User: The target is an acyl carrier protein from Bacillaceae: MEINNECFIKILKQFVKQDIEDNWETNLGDLGIDSMASIEVLLEIEENYNISFPDELLTADTFSSAKSLWESLELLLVNEGSENEGIV

The starting binder is a nanobody, numbered sequentially along its chain: QVQLQESGGGLVQPGGSLRLSCTASESIDSAYRVGWYRQISGKERELVARIRIRRGRPDYSDSVKGRFTITRDNTKNTVYLQMNSLKRGDTAVYYCNAIRFKGGDVEIIWGQGTQVTVSS

Folding the sequences together gives this model.
């Protein structure tokens, strides 16, 4: 089962002018994502994927790059049979 | 920096109601979410309810759905937990937390907790 990242990339394109795939590992702050944009990205991801990030994944490392953020999201999606993302 | 203060805990009979408040020392308009957690004696801290500040959409644990309601009052930087139809199993220390992004960091801020005791 492959989880494609097209939706994720489309979300990030709303906030980043640079090509996301060319900047997959670039620091998101260096791409212009400030604190407020980080929240909006997170909310868009949660709405589009119908998930909720658990507190344990809400770290500076997670939000350091598109790659880090996608990997955290991918982990949650692999566990999608549990709407609990660690929450009850 | 940001401090959270819980209030409204106390002793209540089964079937009763309490309203908890979580007041932030700064505006919560820029917070990602605010949540209520509880620690029942002898157990790990667990989620009760949370709200995404910028969307207003709440989440509840299954054990409290239909009985508890989380809301916010932006004019007072306060998030409330209305607890109805309380049961002895709701006895716990209730903690508020807030999650915000600041300077490239993610801050998770916890309050000190407020005791809720459901007993006849």
């Amino acid at each position: 089962m492959e989880i494609n990242n097209e939706c994720f990339i489309k979300i990030l394109k709303q906030f980043v002018k640079q090509d996301i795939e060319d900047n997959w590992e670039t620091n998101l702050g260096d791409l212009g994502i400030d604190s407020m944009a980080s929240i909006e990205v997170l909310l868009e991801i949660e709405e589009n994927y119908n998930i909720s990030f658990p507190d344990e994944l809400l770290t500076a490392d997670t939000f350091s790059s598109a790659k880090s953020l996608w990997e955290s999201l991918e982990l949650l999606l692999v566990n999608e049979g549990s709407e609990n993302e660690g929450i009850v | 920096q940001v401090q959270l203060q819980e209030s409204g805990g106390g002793l209540v009979q089964p079937g009763g109601s309490l309203r908890l408040s979580c007041t932030a020392s700064e505006s919560i308009d820029s917070a990602y979410r605010v949540g209520w957690y509880r620690q029942i004696s002898g157990k790990e801290r667990e989620l009760v309810a949370r709200i995404r500040i910028r969307r207003g959409r709440p989440d509840y644990s299954d054990s409290v759905k239909g009985r508890f309601t989380i809301t916010r009052d932006n004019t007072k930087n306060t998030v409330y937990l209305q607890m109805n139809s309380l049961k002895r199993g709701d006895t716990a220390v209730y903690y508020c937390n807030a999650i915000r992004f600041k300077g490239g960091d993610v801050e998770i801020i916890w309050g000190q907790g407020t005791q809720v005791t459901v007993s006849s």

Expert: All structures and binding effects discussed here are inferred by computation, not observed in experiments.

User: The first trial is R55F. Binder R55, in CDR2, forms salt bridges with target E40, E44 and E47 and lies against L43. How does binding shift, if at all?

Expert: It is predicted to shift downward, so the starting design stays as the template, the best design so far. The variant cannot be placed reliably on the target. Phenylalanine has no charge to offer this acidic helix, which probably explains the loss.

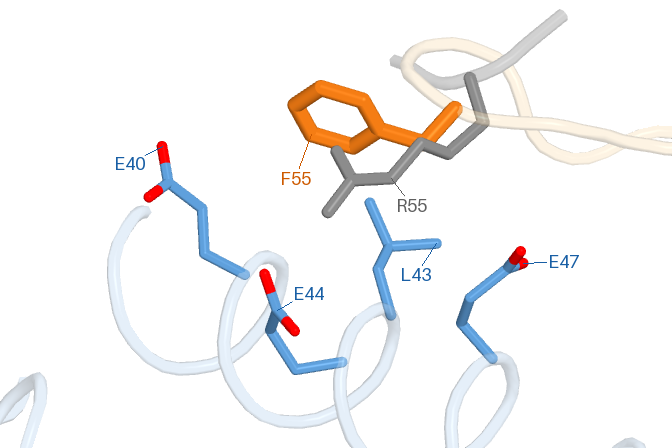
R55F beside target E40, L43, E44 and E47, with the old side chain gray, the new one orange and target residues blue. In every panel, a dashed line is a polar contact in that particular model; the text goes by what most predictions agree on, which may be fewer bonds.

User: Next is I108F in CDR3, where the isoleucine only grazes target D55 and L58. Is binding diminished?

Expert: No, it is predicted to be greatly enhanced, and I108F enters the template. F108 rests against both residues. The larger ring seems to fill space that isoleucine leaves open, outweighing a lost hydrogen bond between binder N97 and target D55.

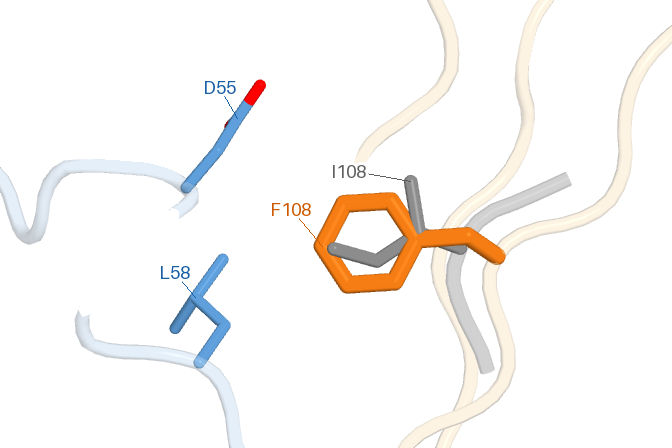
I108F with target D55 and L58.

User: Now R33F, R52K, R54N and F101Q together. Binder R33 pairs with target E46 and D55, R52 with E46, and R54 with E40, while F101 nestles among S35, S38, I39, L42 and F63. What's the verdict?

Expert: Unfavorable: much weaker predicted binding, with no dependable pose. The template stands. Removing positive charges while making a well-packed aromatic position polar could both be costly, but the blame cannot be divided.

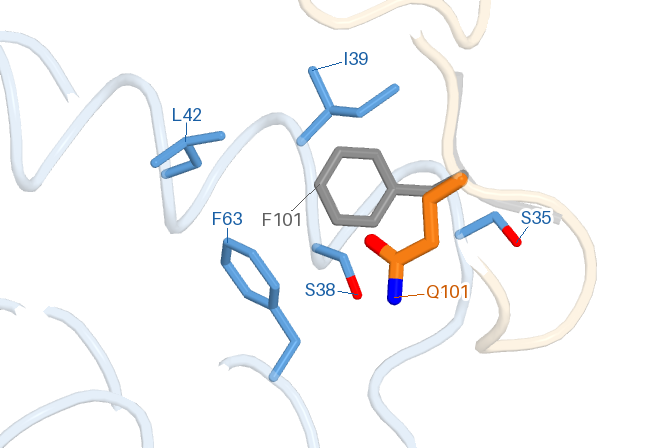
F101Q, laid onto the template's pose, with target S35, S38, I39, L42 and F63.

User: Take Y32H, R50I, R55Y and F101Y. Binder Y32, in CDR1, touches target I39, L42, L43 and L58 and hydrogen-bonds to E46. R50 engages target S52 and D55, R55 the glutamates, and F101 the patch around F63. Should this variant bind worse than the template?

Expert: Yes, far worse by prediction, so it is dropped. Its placement is uncertain. It again puts a ring in place of R55, which may contribute, though any of the other mutations could too.

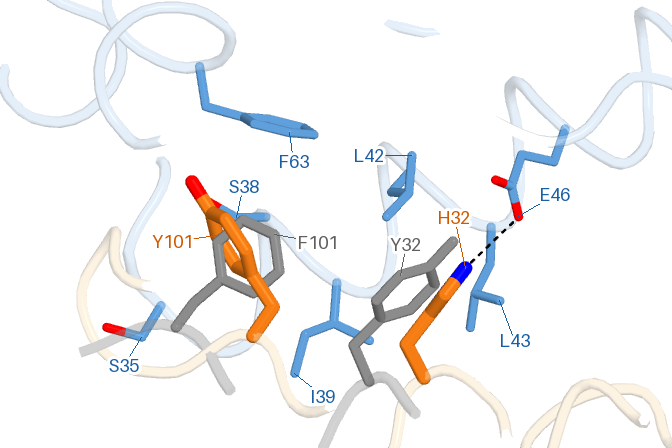
F101Y and Y32H with target S35, S38, I39, L42, L43, E46 and F63.

User: What about Y32D alone, replacing the tyrosine that spans the target's leucines and bonds to E46? Which way does binding move?

Expert: Sharply downward in the prediction, and the template is unchanged. No trustworthy pose emerges. Aspartate is probably too small and polar for that hydrophobic surface, and it would bring a negative charge near target E46.

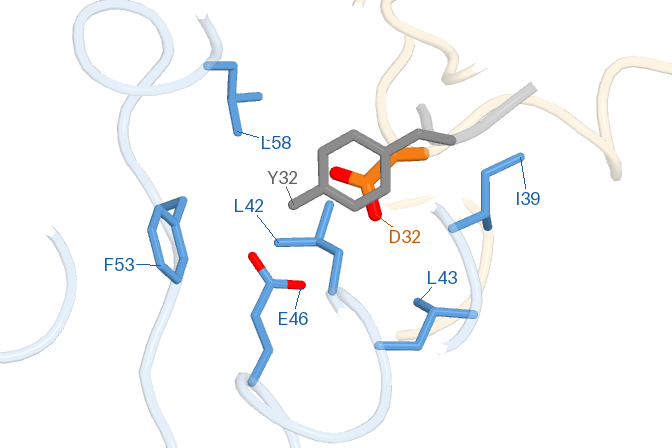
Y32D with target I39, L42, L43, E46, F53 and L58.

User: The next trial combines S30N, Y32W, I99S and G104S. Binder S30 touches target M36, Y32 covers I39, L42 and L43, I99 meets L58, and G104 just brushes A60. Does this diminish binding?

Expert: Yes, it is predicted to be greatly diminished, and none of these is kept. The binding geometry is unresolved. Tryptophan may fit poorly in the tyrosine's place, and serine at 99 gives up hydrophobic surface, but neither is tested alone.

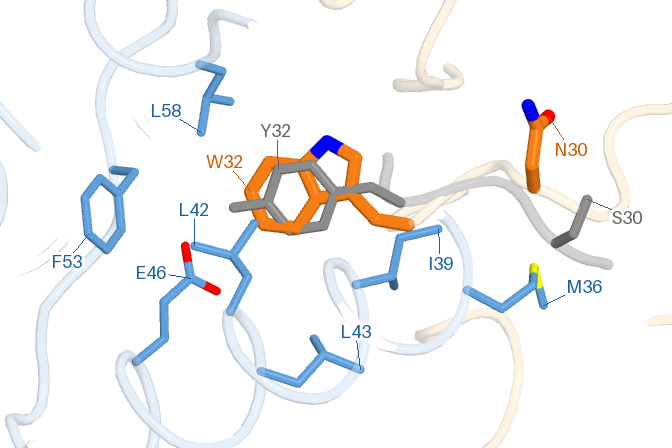
Y32W and S30N with target M36, I39, L42, L43, E46, F53 and L58.

User: Then G104T by itself, at the CDR3 glycine that skims target A60. What's the binding verdict?

Expert: Favorable: stronger predicted binding, so G104T joins the template. T104 reaches target L28, I33 and F63, and the backbone of binder G103 gains a hydrogen bond to target S38, although binder S30 loses its hold on M36. Threonine's methyl group plausibly occupies a hydrophobic spot that glycine cannot reach.

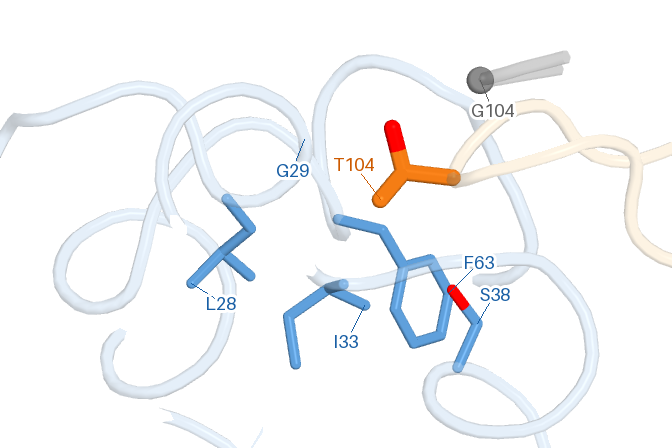
G104T with target L28, G29, I33, S38 and F63.

User: Consider Y32G, R33L, V106K and F108Y. Binder Y32 bonds to target E46 and lies on the nearby leucines, R33 binds D55 and the F53 backbone, V106 touches L58, T59 and F63, and F108 meets D55 and L58. Should we expect worse binding?

Expert: Yes, much worse binding is expected, with no settled pose, and the template stays. The set removes a central ring and a salt bridge and puts a charge on a hydrophobic patch. Any of those could hurt, so it says little about F108Y itself.

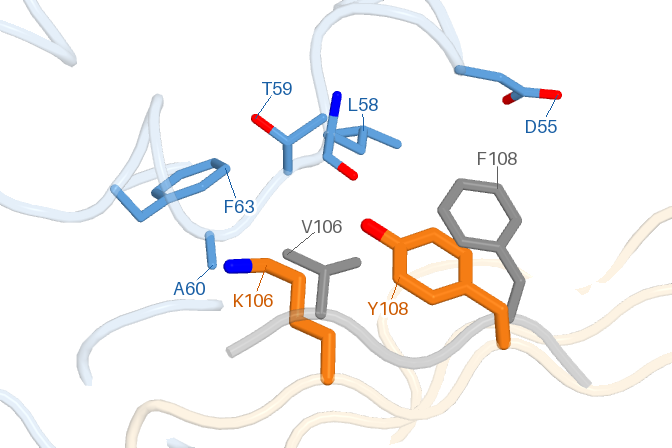
V106K and F108Y, laid onto the template's pose, with target D55, L58, T59, A60 and F63.

User: In R54L, the CDR2 arginine being replaced touches target M36 and L43 and forms a salt bridge with E40. Does binding shift?

Expert: It doesn't shift appreciably in the prediction, so the template keeps R54. L54 retains only the L43 contact, while binder R33 picks up a salt bridge with target E46. That may compensate, or the bridge from R54 may simply be worth little.

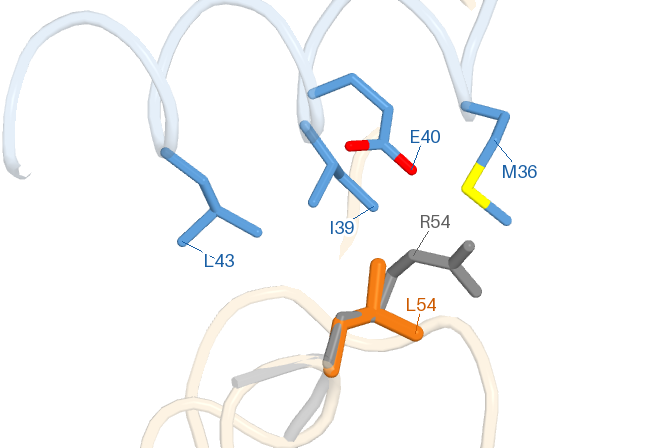
R54L with target M36, I39, E40 and L43.

User: Next come D29L, S30I, A31I and R52Y. Binder D29 has no steady partner, S30 is loosely near target M36 and I39, and A31 grazes I39. R52 touches L43, pairs with E46 and hydrogen-bonds to target S52. Is binding diminished here?

Expert: No, it is predicted to be enhanced, and all four enter the template. L29 settles on target M36 and I30 on S35, while I31 and Y52 make only glancing contact. Binder R54 gains packing against target I39 and E40, but binder R33, Y37 and R50 lose hydrogen bonds. Added hydrophobic contact from CDR1 may outweigh the polar losses, though no single mutation can be credited.

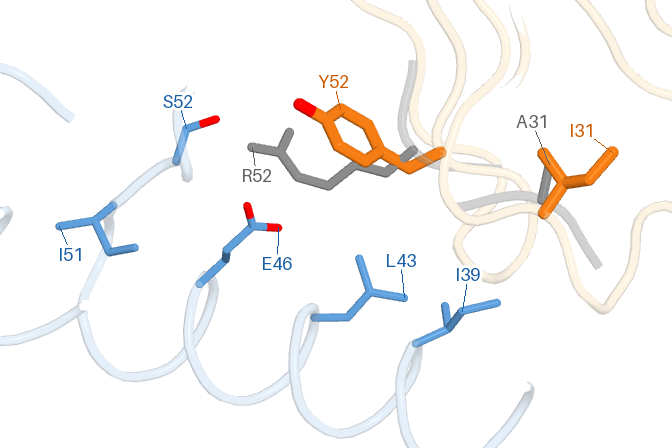
R52Y and A31I with target I39, L43, E46, I51 and S52.

User: Now L29M, I31F, Y32H and F101I. Binder L29 sits on target M36, I31 is at the edge of I39, Y32 stretches from I39 to L58, and F101 lies between S35 and F63. What's the verdict?

Expert: Unfavorable: far weaker predicted binding, so the template holds. H32 still bonds to target E46 but loses I39 and L58. I101 keeps only S38 and I39, and M29 and F31 merely brush I39. Shrinking both central aromatic residues is a likely cause, though not an isolated one.

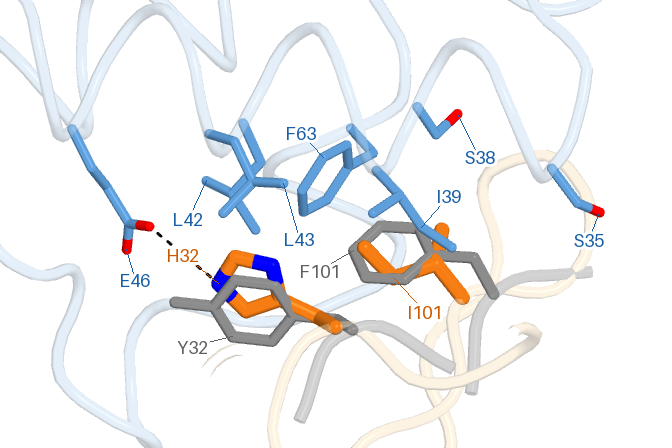
Y32H and F101I with target S35, S38, I39, L42, L43, E46 and F63.

User: Y32F removes just the hydroxyl from the tyrosine that bonds to target E46 and touches I39, L42, L43 and L58. Should it bind worse than the template?

Expert: Yes, worse according to the prediction, so Y32 stays. F32 keeps I39, L42 and L43 but loses E46 and L58. This site appears to need both a ring for the hydrophobic surface and a hydrogen-bond donor for the glutamate, which also fits the result with aspartate.

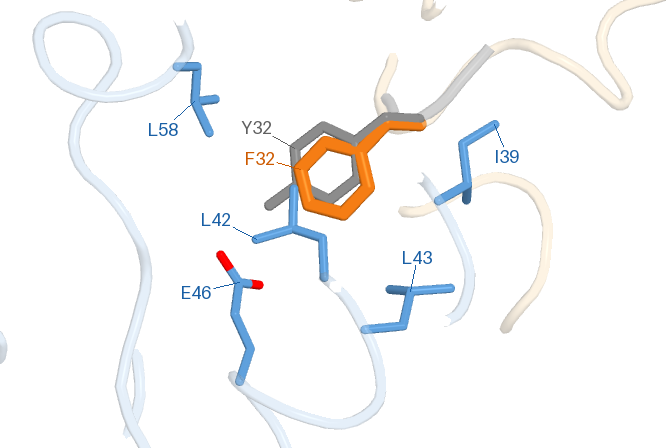
Y32F with target I39, L42, L43, E46 and L58.

User: L29D, Y52R, T104G and F108I all restore starting residues. Binder L29 touches target M36, Y52 skims L43, E46 and S52, T104 meets L28, I33 and F63, and F108 rests on D55 and L58. How does binding shift?

Expert: Steeply downward, as modelled, and the template is retained. R52 recovers its salt bridge with target E46, but D29 has no stable partner, G104 only grazes A60, and I108 loses L58. This agrees with the earlier individual gains at 104 and 108.

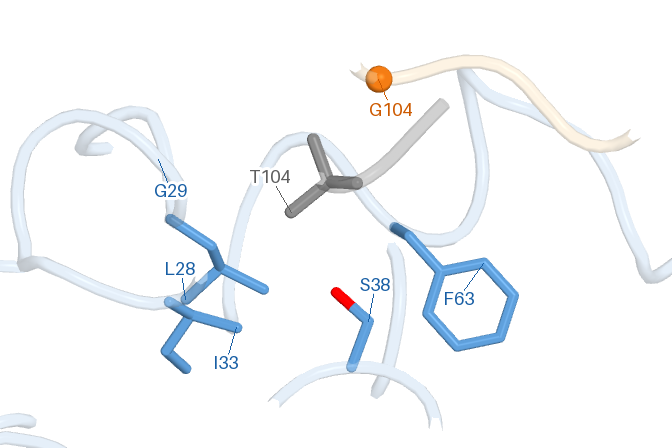
T104G with target L28, G29, I33, S38 and F63.

User: R55K keeps the positive charge at the position that bridges to target E40, E44 and E47 and touches L43. Is binding diminished?

Expert: Yes, the prediction has it diminished, so R55 remains. K55 touches L43 but forms none of the salt bridges. Together with R55F, this suggests that charge is useful here in arginine's form, whose longer, forked tip can engage several carboxylates.

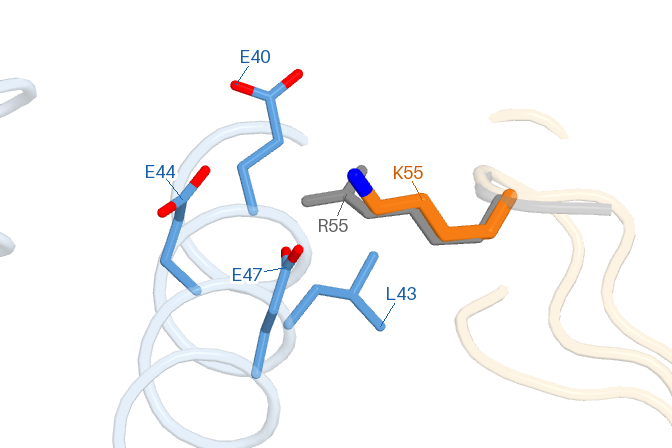
R55K with target E40, L43, E44 and E47.

User: What's the binding verdict on D105T, at a CDR3 aspartate that only brushes target A60?

Expert: Indifferent: no real predicted change, and the template keeps D105. T105 is just as marginal a neighbor of A60. The position seems too peripheral for this swap to matter.

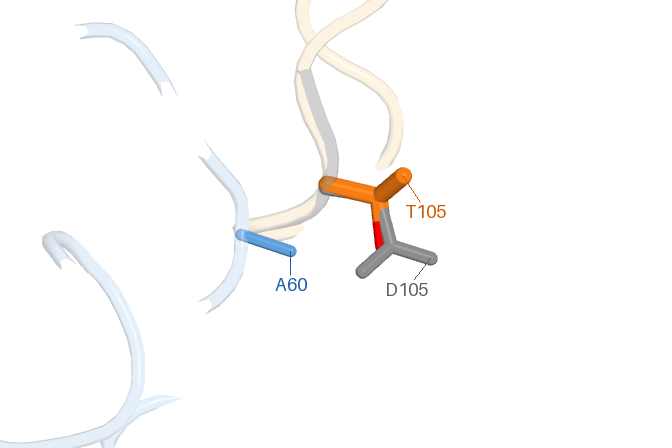
D105T with target A60.

User: Take I31W, R50K, G103Y and F108L. Binder I31 and R50 lightly touch target I39 and S52 respectively, the G103 backbone bonds to S35 and S38, and F108 lies against D55 and L58. Should this bind worse than the template?

Expert: Yes, it is predicted to bind far worse and is set aside. Y103 keeps the backbone bonds and adds contact with target D34, but W31 stays peripheral, and K50 and L108 have no steady partners. Binder Y32 also loses target L58. Weaker coverage of L58 may be responsible, although the mutations are not separated.

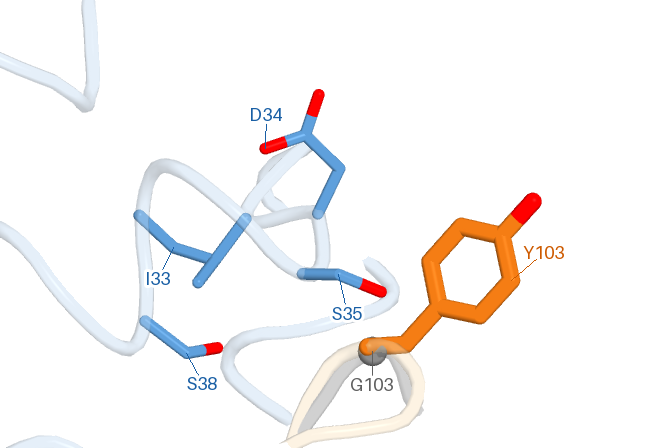
G103Y with target I33, D34, S35 and S38.

User: Which design is best overall?

Expert: The one carrying D29L, S30I, A31I, R52Y, G104T and I108F. It has a confidently modelled interface and is predicted to bind far better than the start.

Its sequence is: QVQLQESGGGLVQPGGSLRLSCTASESILIIYRVGWYRQISGKERELVARIYIRRGRPDYSDSVKGRFTITRDNTKNTVYLQMNSLKRGDTAVYYCNAIRFKGTDVEFIWGQGTQVTVSS

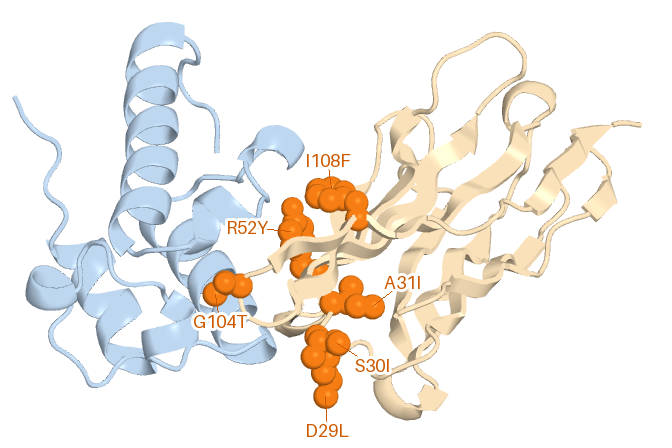
The final complex, with the target pale blue, the binder pale orange and side chains that differ from the start as orange spheres.

User: What does this target want from a binder?

Expert: The predictions favor broad hydrophobic coverage bordered by well-placed polar groups. Binder position 32 suits tyrosine, with its ring on target I39, L42, L43 and L58 and its hydroxyl toward E46. Position 55 suits arginine, facing target E40, E44 and E47.

In CDR3, they favor phenylalanine at 108 against target D55 and L58, and threonine at 104 against L28, I33 and F63. Binder F101, I99 and V106 extend that packing, and R33 pairs with target D55, though these are only ever changed in groups. Hydrophobic residues at binder 29 to 31, near target S35, M36 and I39, are likewise supported only as a set with R52Y.

Binder positions 54 and 105 tolerate the swaps tried. The changes to avoid are replacing R55, even with lysine, stripping Y32 of its ring or hydroxyl, and shrinking the side chains at 104 and 108.